Interviewer: A glutamate sits on one strand of this target, its charged side chain just ahead of a leucine and a valine. The protein is a lipocalin-like domain-containing protein from the Bacteroidota/Chlorobiota group, and this may be just one domain of it: MRYLISLVGLFILLSCSSSEKNNFSGDWELVNLFRDNEAIPSLEGPTIISSFRSENLVFYYNTLMYYKVQDDSLFFYDEQTNDLSRAFKYEFMEADILSLKFNRKMKLDSVKIINITYESIWSKVD

The starting binder is a nanobody, numbered sequentially along its chain: QVQLVETGGGLVQPGGSLRLSCTASGFTFENYSMTWYRQAPGKQRELVAVILSTSNRRNYTDSVRGRFTISRDNTKNMVYLQMNSLKPEDTAVYYCNVGNSGSWGQGTQVTVSS

In silico complex, binder last:
């Protein structure tokens, strides 16, 4: 006899809502980019869309990657090499507005390094 | 050159209403999402509402959902924010912004005080 969870136990385990309140799946339109809380321009022209497809694929700035969610972090991996390519802190302001933040260090001169925070705001598209 | 001009701010009692307007020029208005942000003194600018270009879908931060309504008129190059049931916590300078733009207007002050 194989493992056979009772119908009640199986239903409870399978019907337990995911503790993940966040749903990345679908298409997201870029609304704003910020650099140290100042809005910066992006590409002129067409709307920029990122697409989370299936449970582990994302199309981000015309590049297909694997993604993984871990706590408050979102990681993108190169599809061919599986190297880490992007890392974000994410926040859903609600189910259909997503903030992605990352930091970058910039060298001002031979001894001074500053931290620059970037934030992109995305809104769900039907 | 992108230009954004916000109007309609003012002093209002708690529970009151205001309608903000933003006149936009210098870009093809109907192709871009439009947003409202607000900034209270000593606080970071926060998102209030967005209206998408592709579907006119409207999204709101939780603090204003059910009280504020964003809308747009593509024939007049205008975006609006109807603010109802105003609270002292809504006191801020309100800015409109065109998506993917580094351009802001001067903002319009909203003050909710008894």
């Amino acid at each position: 006899m194989r493992y056979l969870i009772s119908l009640v136990g199986l239903f409870i385990l399978l019907s337990c809502s995911s503790s993940e309140k966040n749903n990345f799946s679908g298409d997201w339109e870029l609304v704003n980019l910020f650099r140290d809380n100042e809005a910066i321009p992006s590409l002129e022209g067409p709307t920029i869309i990122s697409s989370f497809r299936s449970e582990n694929l994302v199309f981000y700035y015309n590049t297909l990657m694997y993604y993984k969610v871990q706590d408050d972090s979102l990681f993108f991996y190169d599809e061919q090499t599986n190297d880490l390519s992007r890392a974000f802190k994410y926040e859903f302001m609600e189910a259909d507005i997503l903030s992605l933040k990352f930091n970058r260090k910039m060298k001002l001169d031979s001894v001074k390094i500053i931290n620059i925070t970037y934030e992109s705001i995305w809104s769900k598209v039907d | 050159q992108v230009q954004l001009v916000e109007t309609g701010g003012g002093l209002v009692q708690p529970g009151g209403s205001l309608r903000l307007s933003c006149t936009a020029s210098g870009f093809t208005f109907e192709n871009y999402s439009m947003t409202w942000y607000r900034q209270a003194p000593g606080k970071q600018r926060e998102l209030v509402a967005v209206i998408l270009s592709t579907s006119n879908r409207r999204n709101y931060t939780d603090s204003v959902r059910g009280r504020f309504t964003i809308s747009r008129d593509n024939t007049k190059n205008m975006v609006y924010l109807q603010m109802n049931s105003l609270k002292p916590e809504d006191t801020a300078v309100y800015y409109c912004n065109v998506g993917n733009s580094g351009s802001w207007g001067q903002g319009t002050q909203v003050t909710v005080s008894s």

Designer: That glutamate is the target's E29. Every structure and outcome we discuss is predicted, and none is measured. The starting nanobody has no reliable placement on the target. We compare each mutant with the parent sequence, meaning the best design so far.

Interviewer: Would the mutant with S53->N and T54->V, in the binder's CDR2 loop, bind less well than the parent sequence?

Designer: Yes, it is predicted to bind less well. Both small hydroxyl side chains are gone, but neither version settles on the target, so contacts can't explain the drop.

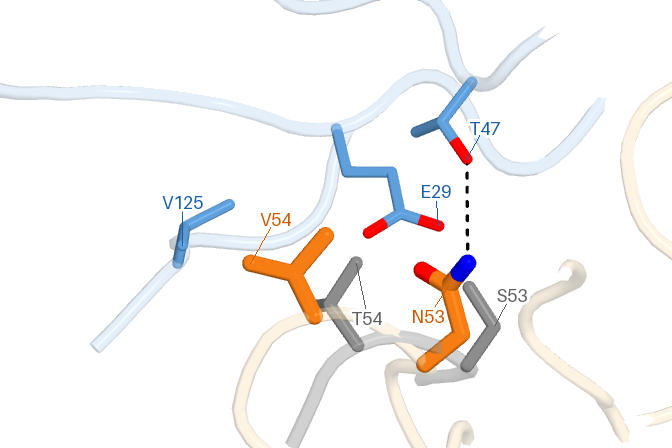
S53->N and T54->V with target E29, T47 and V125, showing old side chains in gray, new ones in orange and target residues in blue. Only one of the repeated predictions is pictured each time, with dashes for its possible hydrogen bonds; the description keeps to bonds found in a majority of the models.

Interviewer: With N100->D in CDR3, does the binder become less sticky?

Designer: Yes, less sticky, in the prediction. The substitution adds a negative charge with little change in shape. The placement stays uncertain, so I can't identify a cause.

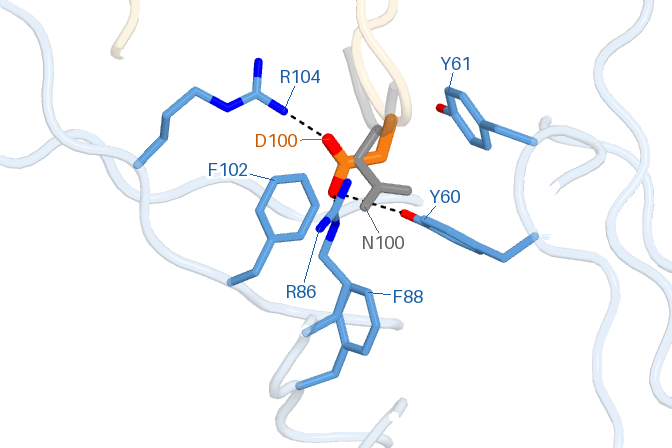
N100->D with target Y60, Y61, R86 and F88, the old binder laid onto the new pose.

Interviewer: How do R57->S in CDR2 and S101->N in CDR3 affect recognition?

Designer: Predicted recognition improves, and a credible pose appears. The binder's S57 hydrogen-bonds to the target's D126, both side chain and backbone, while the binder's N101 only grazes the target's P41. A short hydroxyl may fit there better than a long arginine, though the substitutions aren't separated. Both enter the parent sequence.

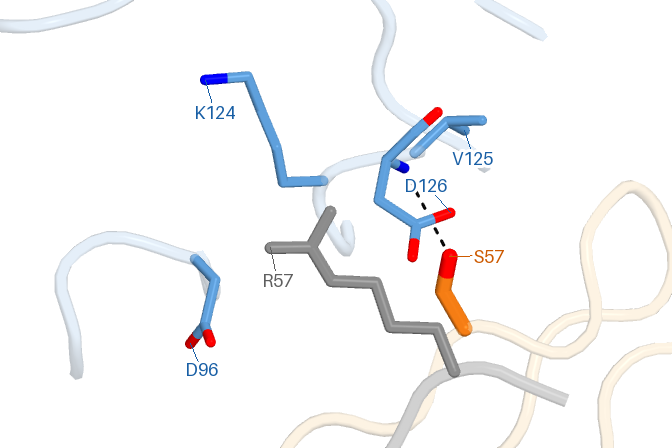
R57->S with target D96, K124, V125 and D126.

Interviewer: Would L52->M with S53->V, in CDR2, weaken binding?

Designer: No, predicted binding is about the same. Methionine rests against the target's E29 and S123 as leucine does, trading V125 for K124. Valine loses serine's side-chain hydrogen bonds to the target's E29 and T47, but its backbone bonds to E29, and the binder's T54 now meets the target's V125. These changes may cancel out. The parent sequence stays.

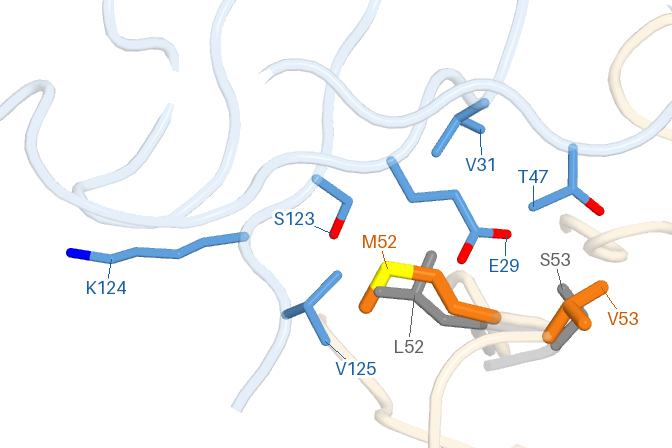
L52->M and S53->V with target E29, V31, T47, S123, K124 and V125.

Interviewer: Is the binder less sticky with N31->Y in CDR1 and G99->I in CDR3?

Designer: No, it is predicted to be stickier. The binder's G99 only skims the target's V31 and N32, whereas isoleucine nestles against L30, V31, N32, L33 and S42, with a backbone-to-backbone hydrogen bond to S42. Tyrosine turns a faint contact with the target's P46 into real packing. The added nonpolar contact plausibly outweighs a few losses in CDR2, including the bond from the binder's S53 to the target's E29. Both substitutions are kept.

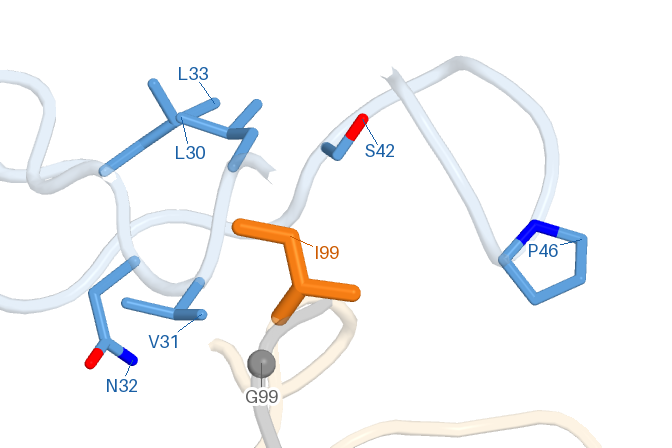
G99->I with target L30, V31, N32, L33, S42 and P46.

Interviewer: What do T35->V in CDR1 and N59->D in CDR2 do to recognition?

Designer: Predicted recognition suffers badly, and the pose becomes unreliable. The binder's T35 lies against the target's V31 and hydrogen-bonds to N32, which valine's side chain can't do. The binder's N59 bonds to the target's S123 and the K124 backbone while touching D96, so aspartate would lose a donor and put one acid beside another. Either could be responsible.

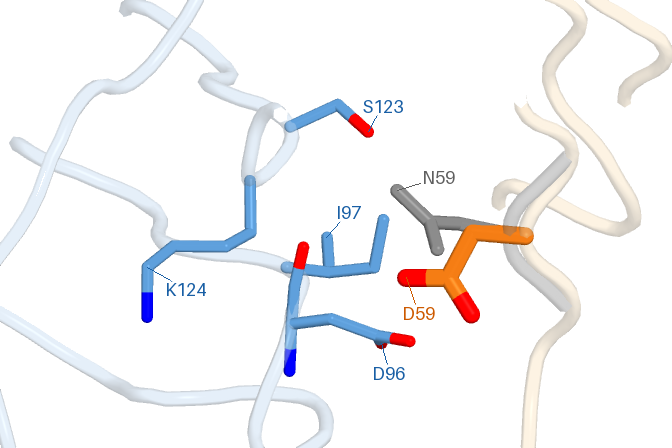
N59->D with target D96, I97, S123 and K124, the mutant laid onto the earlier pose.

Interviewer: Would the mutant with Y32->W in CDR1 and V50->E in CDR2 bind less well?

Designer: Yes, far less well by prediction, with no dependable placement. In the parent sequence, Y32 leans on the target's P46 and V50 on its S123. Tryptophan may be too bulky, or glutamate may bury a charge where a small nonpolar group fits.

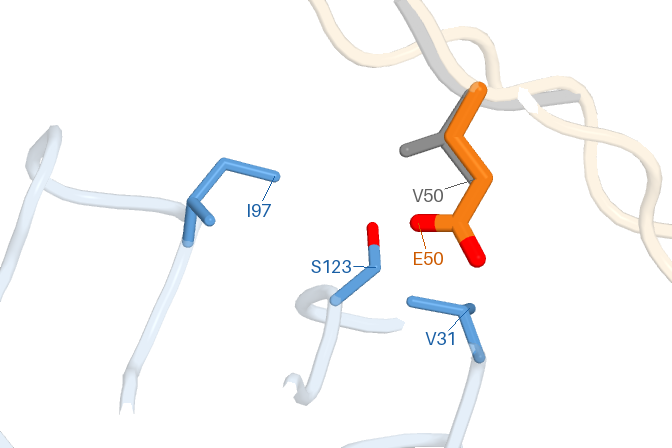
V50->E with target V31, I97 and S123, the mutant laid onto the earlier pose.

Interviewer: Does stickiness change with S33->G in CDR1 and S57->E in CDR2?

Designer: The mutant is predicted to be much less sticky, and its position is uncertain. Each serine hydrogen-bonds to a target acid, S33 to E29 and S57 to D126. Glycine removes one hydroxyl, and glutamate replaces the other with a charge that D126 would probably repel.

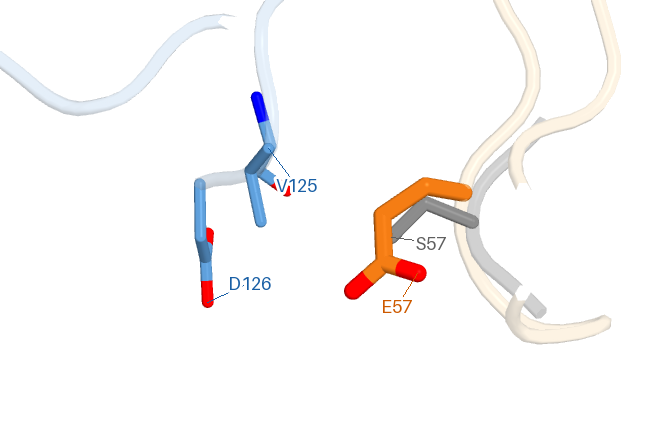
S57->E with target V125 and D126.

Interviewer: How is recognition affected by Y32->F in CDR1 and S55->D in CDR2?

Designer: It suffers greatly in the prediction. Phenylalanine preserves the packing with the target's P46. Aspartate goes from serine's glancing contact to a hydrogen bond with the backbone of the target's D126, but the binder's S57 loses its bond to that residue. I suspect the neighboring negative charges, although tyrosine's missing hydroxyl could matter too.

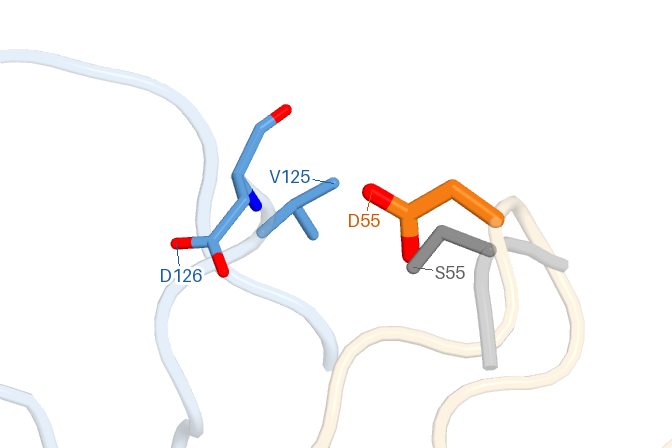
S55->D with target V125 and D126.

Interviewer: Would Y32->V in CDR1 with N100->D in CDR3 bind less well than the parent sequence?

Designer: Yes, binding is expected to be far weaker, and no clear pose remains. Valine lacks the ring that covers the target's P46. The binder's N100 only brushes the target's P41 and S42, but aspartate there also fares worse alone in the starting sequence, so both may contribute.

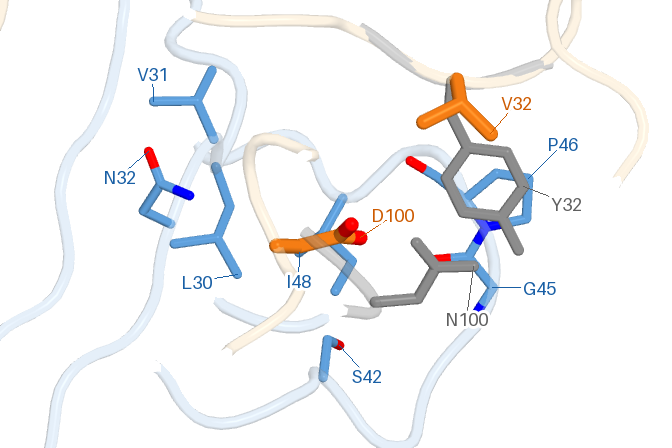
Y32->V and N100->D with target V31, N32, S42 and P46, the mutant laid onto the earlier pose.

Interviewer: With T54->S in CDR2 and N100->A in CDR3, is the binder less sticky?

Designer: No, stickier, according to the prediction. Threonine rests on the target's T47, whereas serine hydrogen-bonds to the target's E29 through both backbone and side chain. The binder's S53 regains bonds to the target's E29 and T47, though the binder's S57 loses one to D126. Alanine hardly reaches the target's P41. Dropping threonine's methyl may let the loop close around the glutamate, but alanine could also help. Both carry forward.

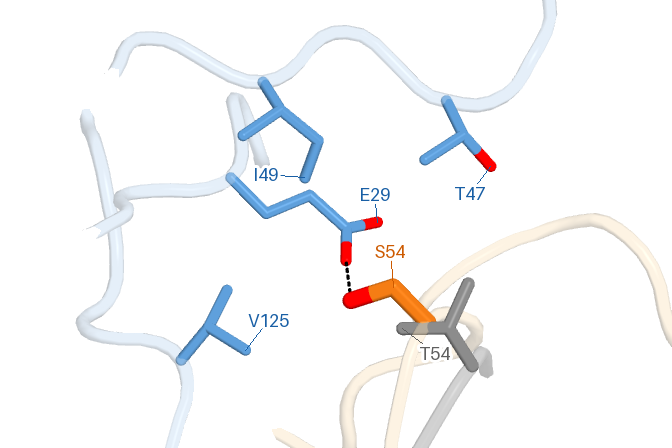
T54->S with target E29, T47, I49 and V125.

Interviewer: What happens to recognition with Y31->I in CDR1 and G102->E in CDR3?

Designer: Predicted recognition falls sharply. Isoleucine still meets the target's P46 but lacks the backbone hydrogen bond that the binder's Y31 now makes to the target's T47. Glutamate presses on the target's P41, where glycine makes only light contact. Despite small gains elsewhere, the binder's S53 loses its bonds to the target's E29 and T47, suggesting a shifted fit.

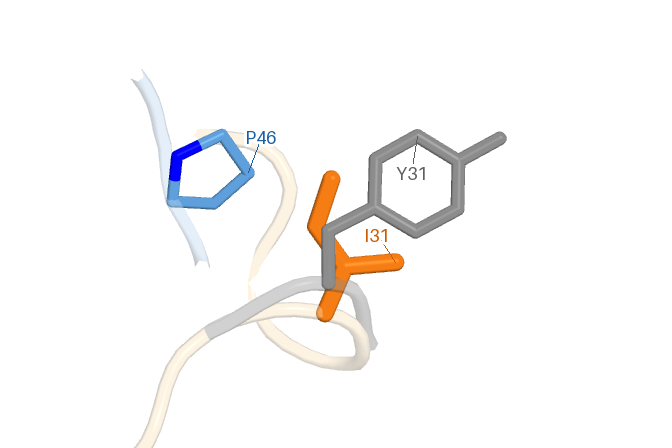
Y31->I with target P46.

Interviewer: Would N101->G alone, in CDR3, weaken binding?

Designer: No, it is predicted to strengthen it. Both residues merely graze the target's I40 and P41, but the binder's N97 gains a hydrogen bond to the target's N32. Glycine's flexible backbone may let CDR3 settle better. It joins the parent sequence.

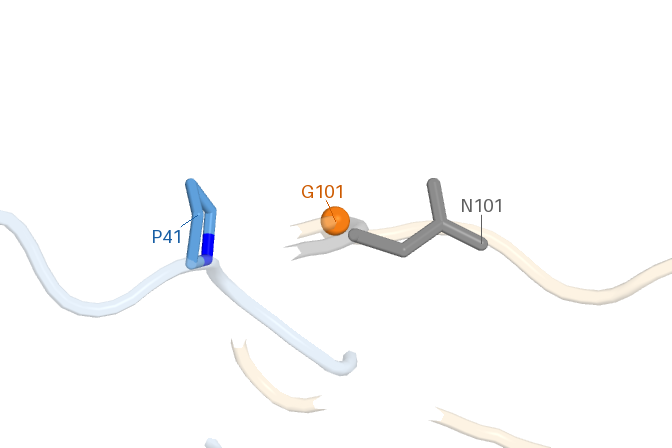
N101->G with target P41.

Interviewer: And with G101->A, does the binder become less sticky?

Designer: Yes, it is modelled as less sticky. The faint contacts with the target's I40 and P41 persist, but the bond from the binder's N97 to the target's N32 disappears. Both alanine and asparagine lack that bond, which supports the idea that this position acts through loop shape.

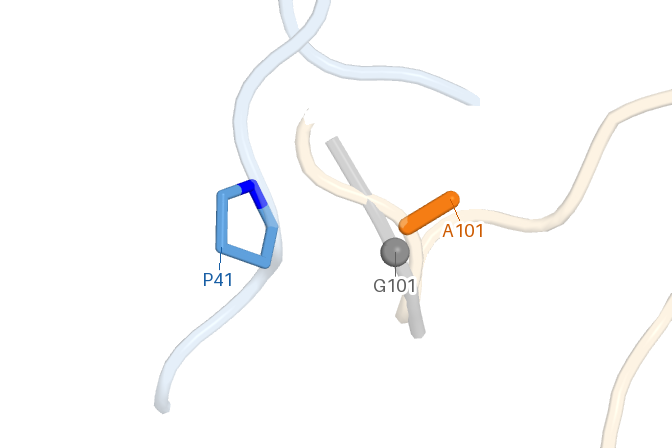
G101->A with target P41.

Interviewer: How does L52->F, in CDR2, affect recognition?

Designer: Predicted recognition suffers severely. The ring touches the same target residues as leucine, E29, S123 and V125. However, the binder's S53 loses its bonds to the target's E29 and T47, and the binder's S54 loses its backbone bond to E29. A rigid ring probably displaces the loop, whereas flexible methionine seems tolerated.

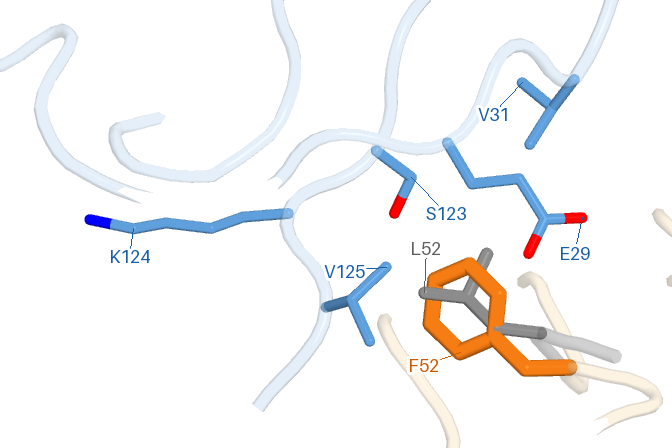
L52->F with target E29, V31, S123, K124 and V125.

Interviewer: Would the mutant with Y31->T in CDR1 and I99->Y in CDR3 bind less well?

Designer: Yes, predicted binding is weaker. Threonine keeps the contact with the target's P46 and the backbone bond to T47. Tyrosine at 99 keeps the backbone bond to the target's S42 and reaches I48, but gives up packing against N32 and L33. That poorer fit, or the lost ring at 31, may outweigh the hydrogen bonds gained elsewhere.

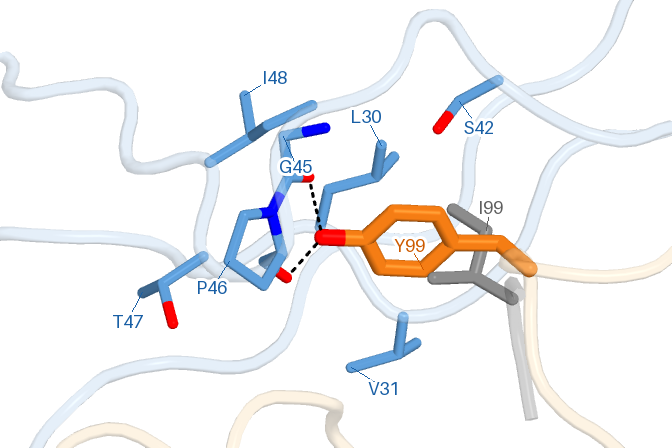
I99->Y with target L30, V31, S42 and I48.

Interviewer: Is the binder less sticky with L52->E in CDR2 and I99->V in CDR3?

Designer: Yes, much less sticky in the prediction, with no trustworthy pose. Glutamate would put a negative charge where leucine rests against the target's E29. Valine shortens the side chain that lies along the target's L30 to L33. Repulsion seems a likely cause, but I can't separate the two.

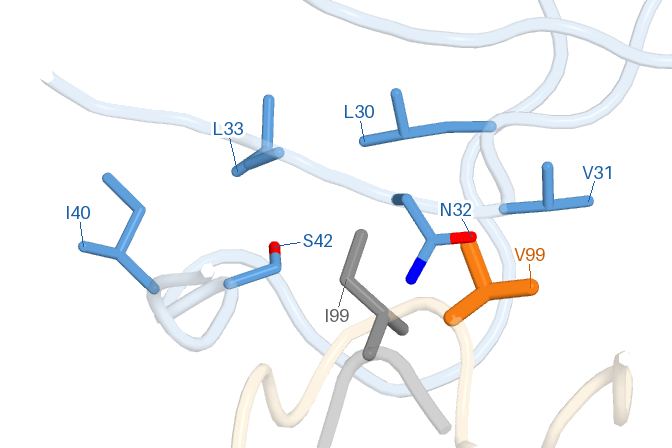
I99->V with target L30, V31, N32, L33, I40 and S42, the mutant laid onto the earlier pose.

Interviewer: Which design comes out best overall?

Designer: The one carrying N31->Y, T54->S, R57->S, G99->I, N100->A and S101->G. It is predicted to bind far better than the start, with moderate confidence in the interface. Its sequence is: QVQLVETGGGLVQPGGSLRLSCTASGFTFEYYSMTWYRQAPGKQRELVAVILSSSNSRNYTDSVRGRFTISRDNTKNMVYLQMNSLKPEDTAVYYCNVIAGGSWGQGTQVTVSS

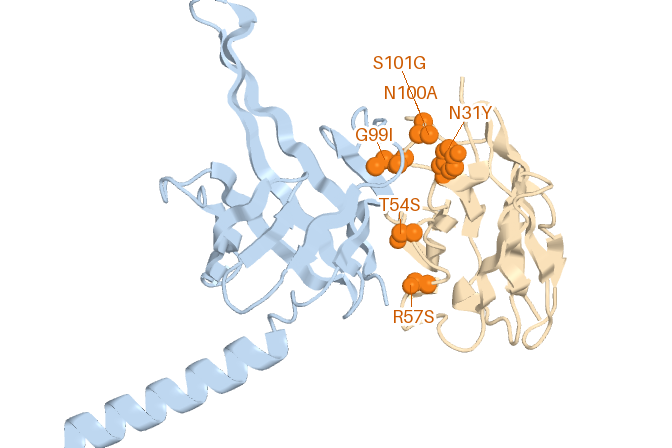
The final complex, with the target pale blue, the binder pale orange and side chains that differ from the start as orange spheres.

Interviewer: So what does this target want from a binder?

Designer: The predictions favor small hydrogen-bond donors facing its acids: binder serines at 33, 53 and 54 around the target's E29, and another at 57 by the backbone of D126. They favor isoleucine at binder position 99 against the target's L30 to L33, tyrosines at 31 and 32 over its P46, and modest nonpolar side chains at 50 and 52 by its S123. Glycine at 101 appears to help CDR3 fit.

The binder's N59 bonds to the target's S123 and K124, and the binder's Y37 and N97 bond to the target's N32. The framework contributes too, with W104 against the target's F34 and R65 in a salt bridge with its D96.

The predictions disfavor a ring at binder position 52 and added acids, especially near the target's E29, D96 and D126. Every mutant with a new acid fares worse, although most carry a second substitution, so that lesson is a pattern and remains unproven at most individual positions.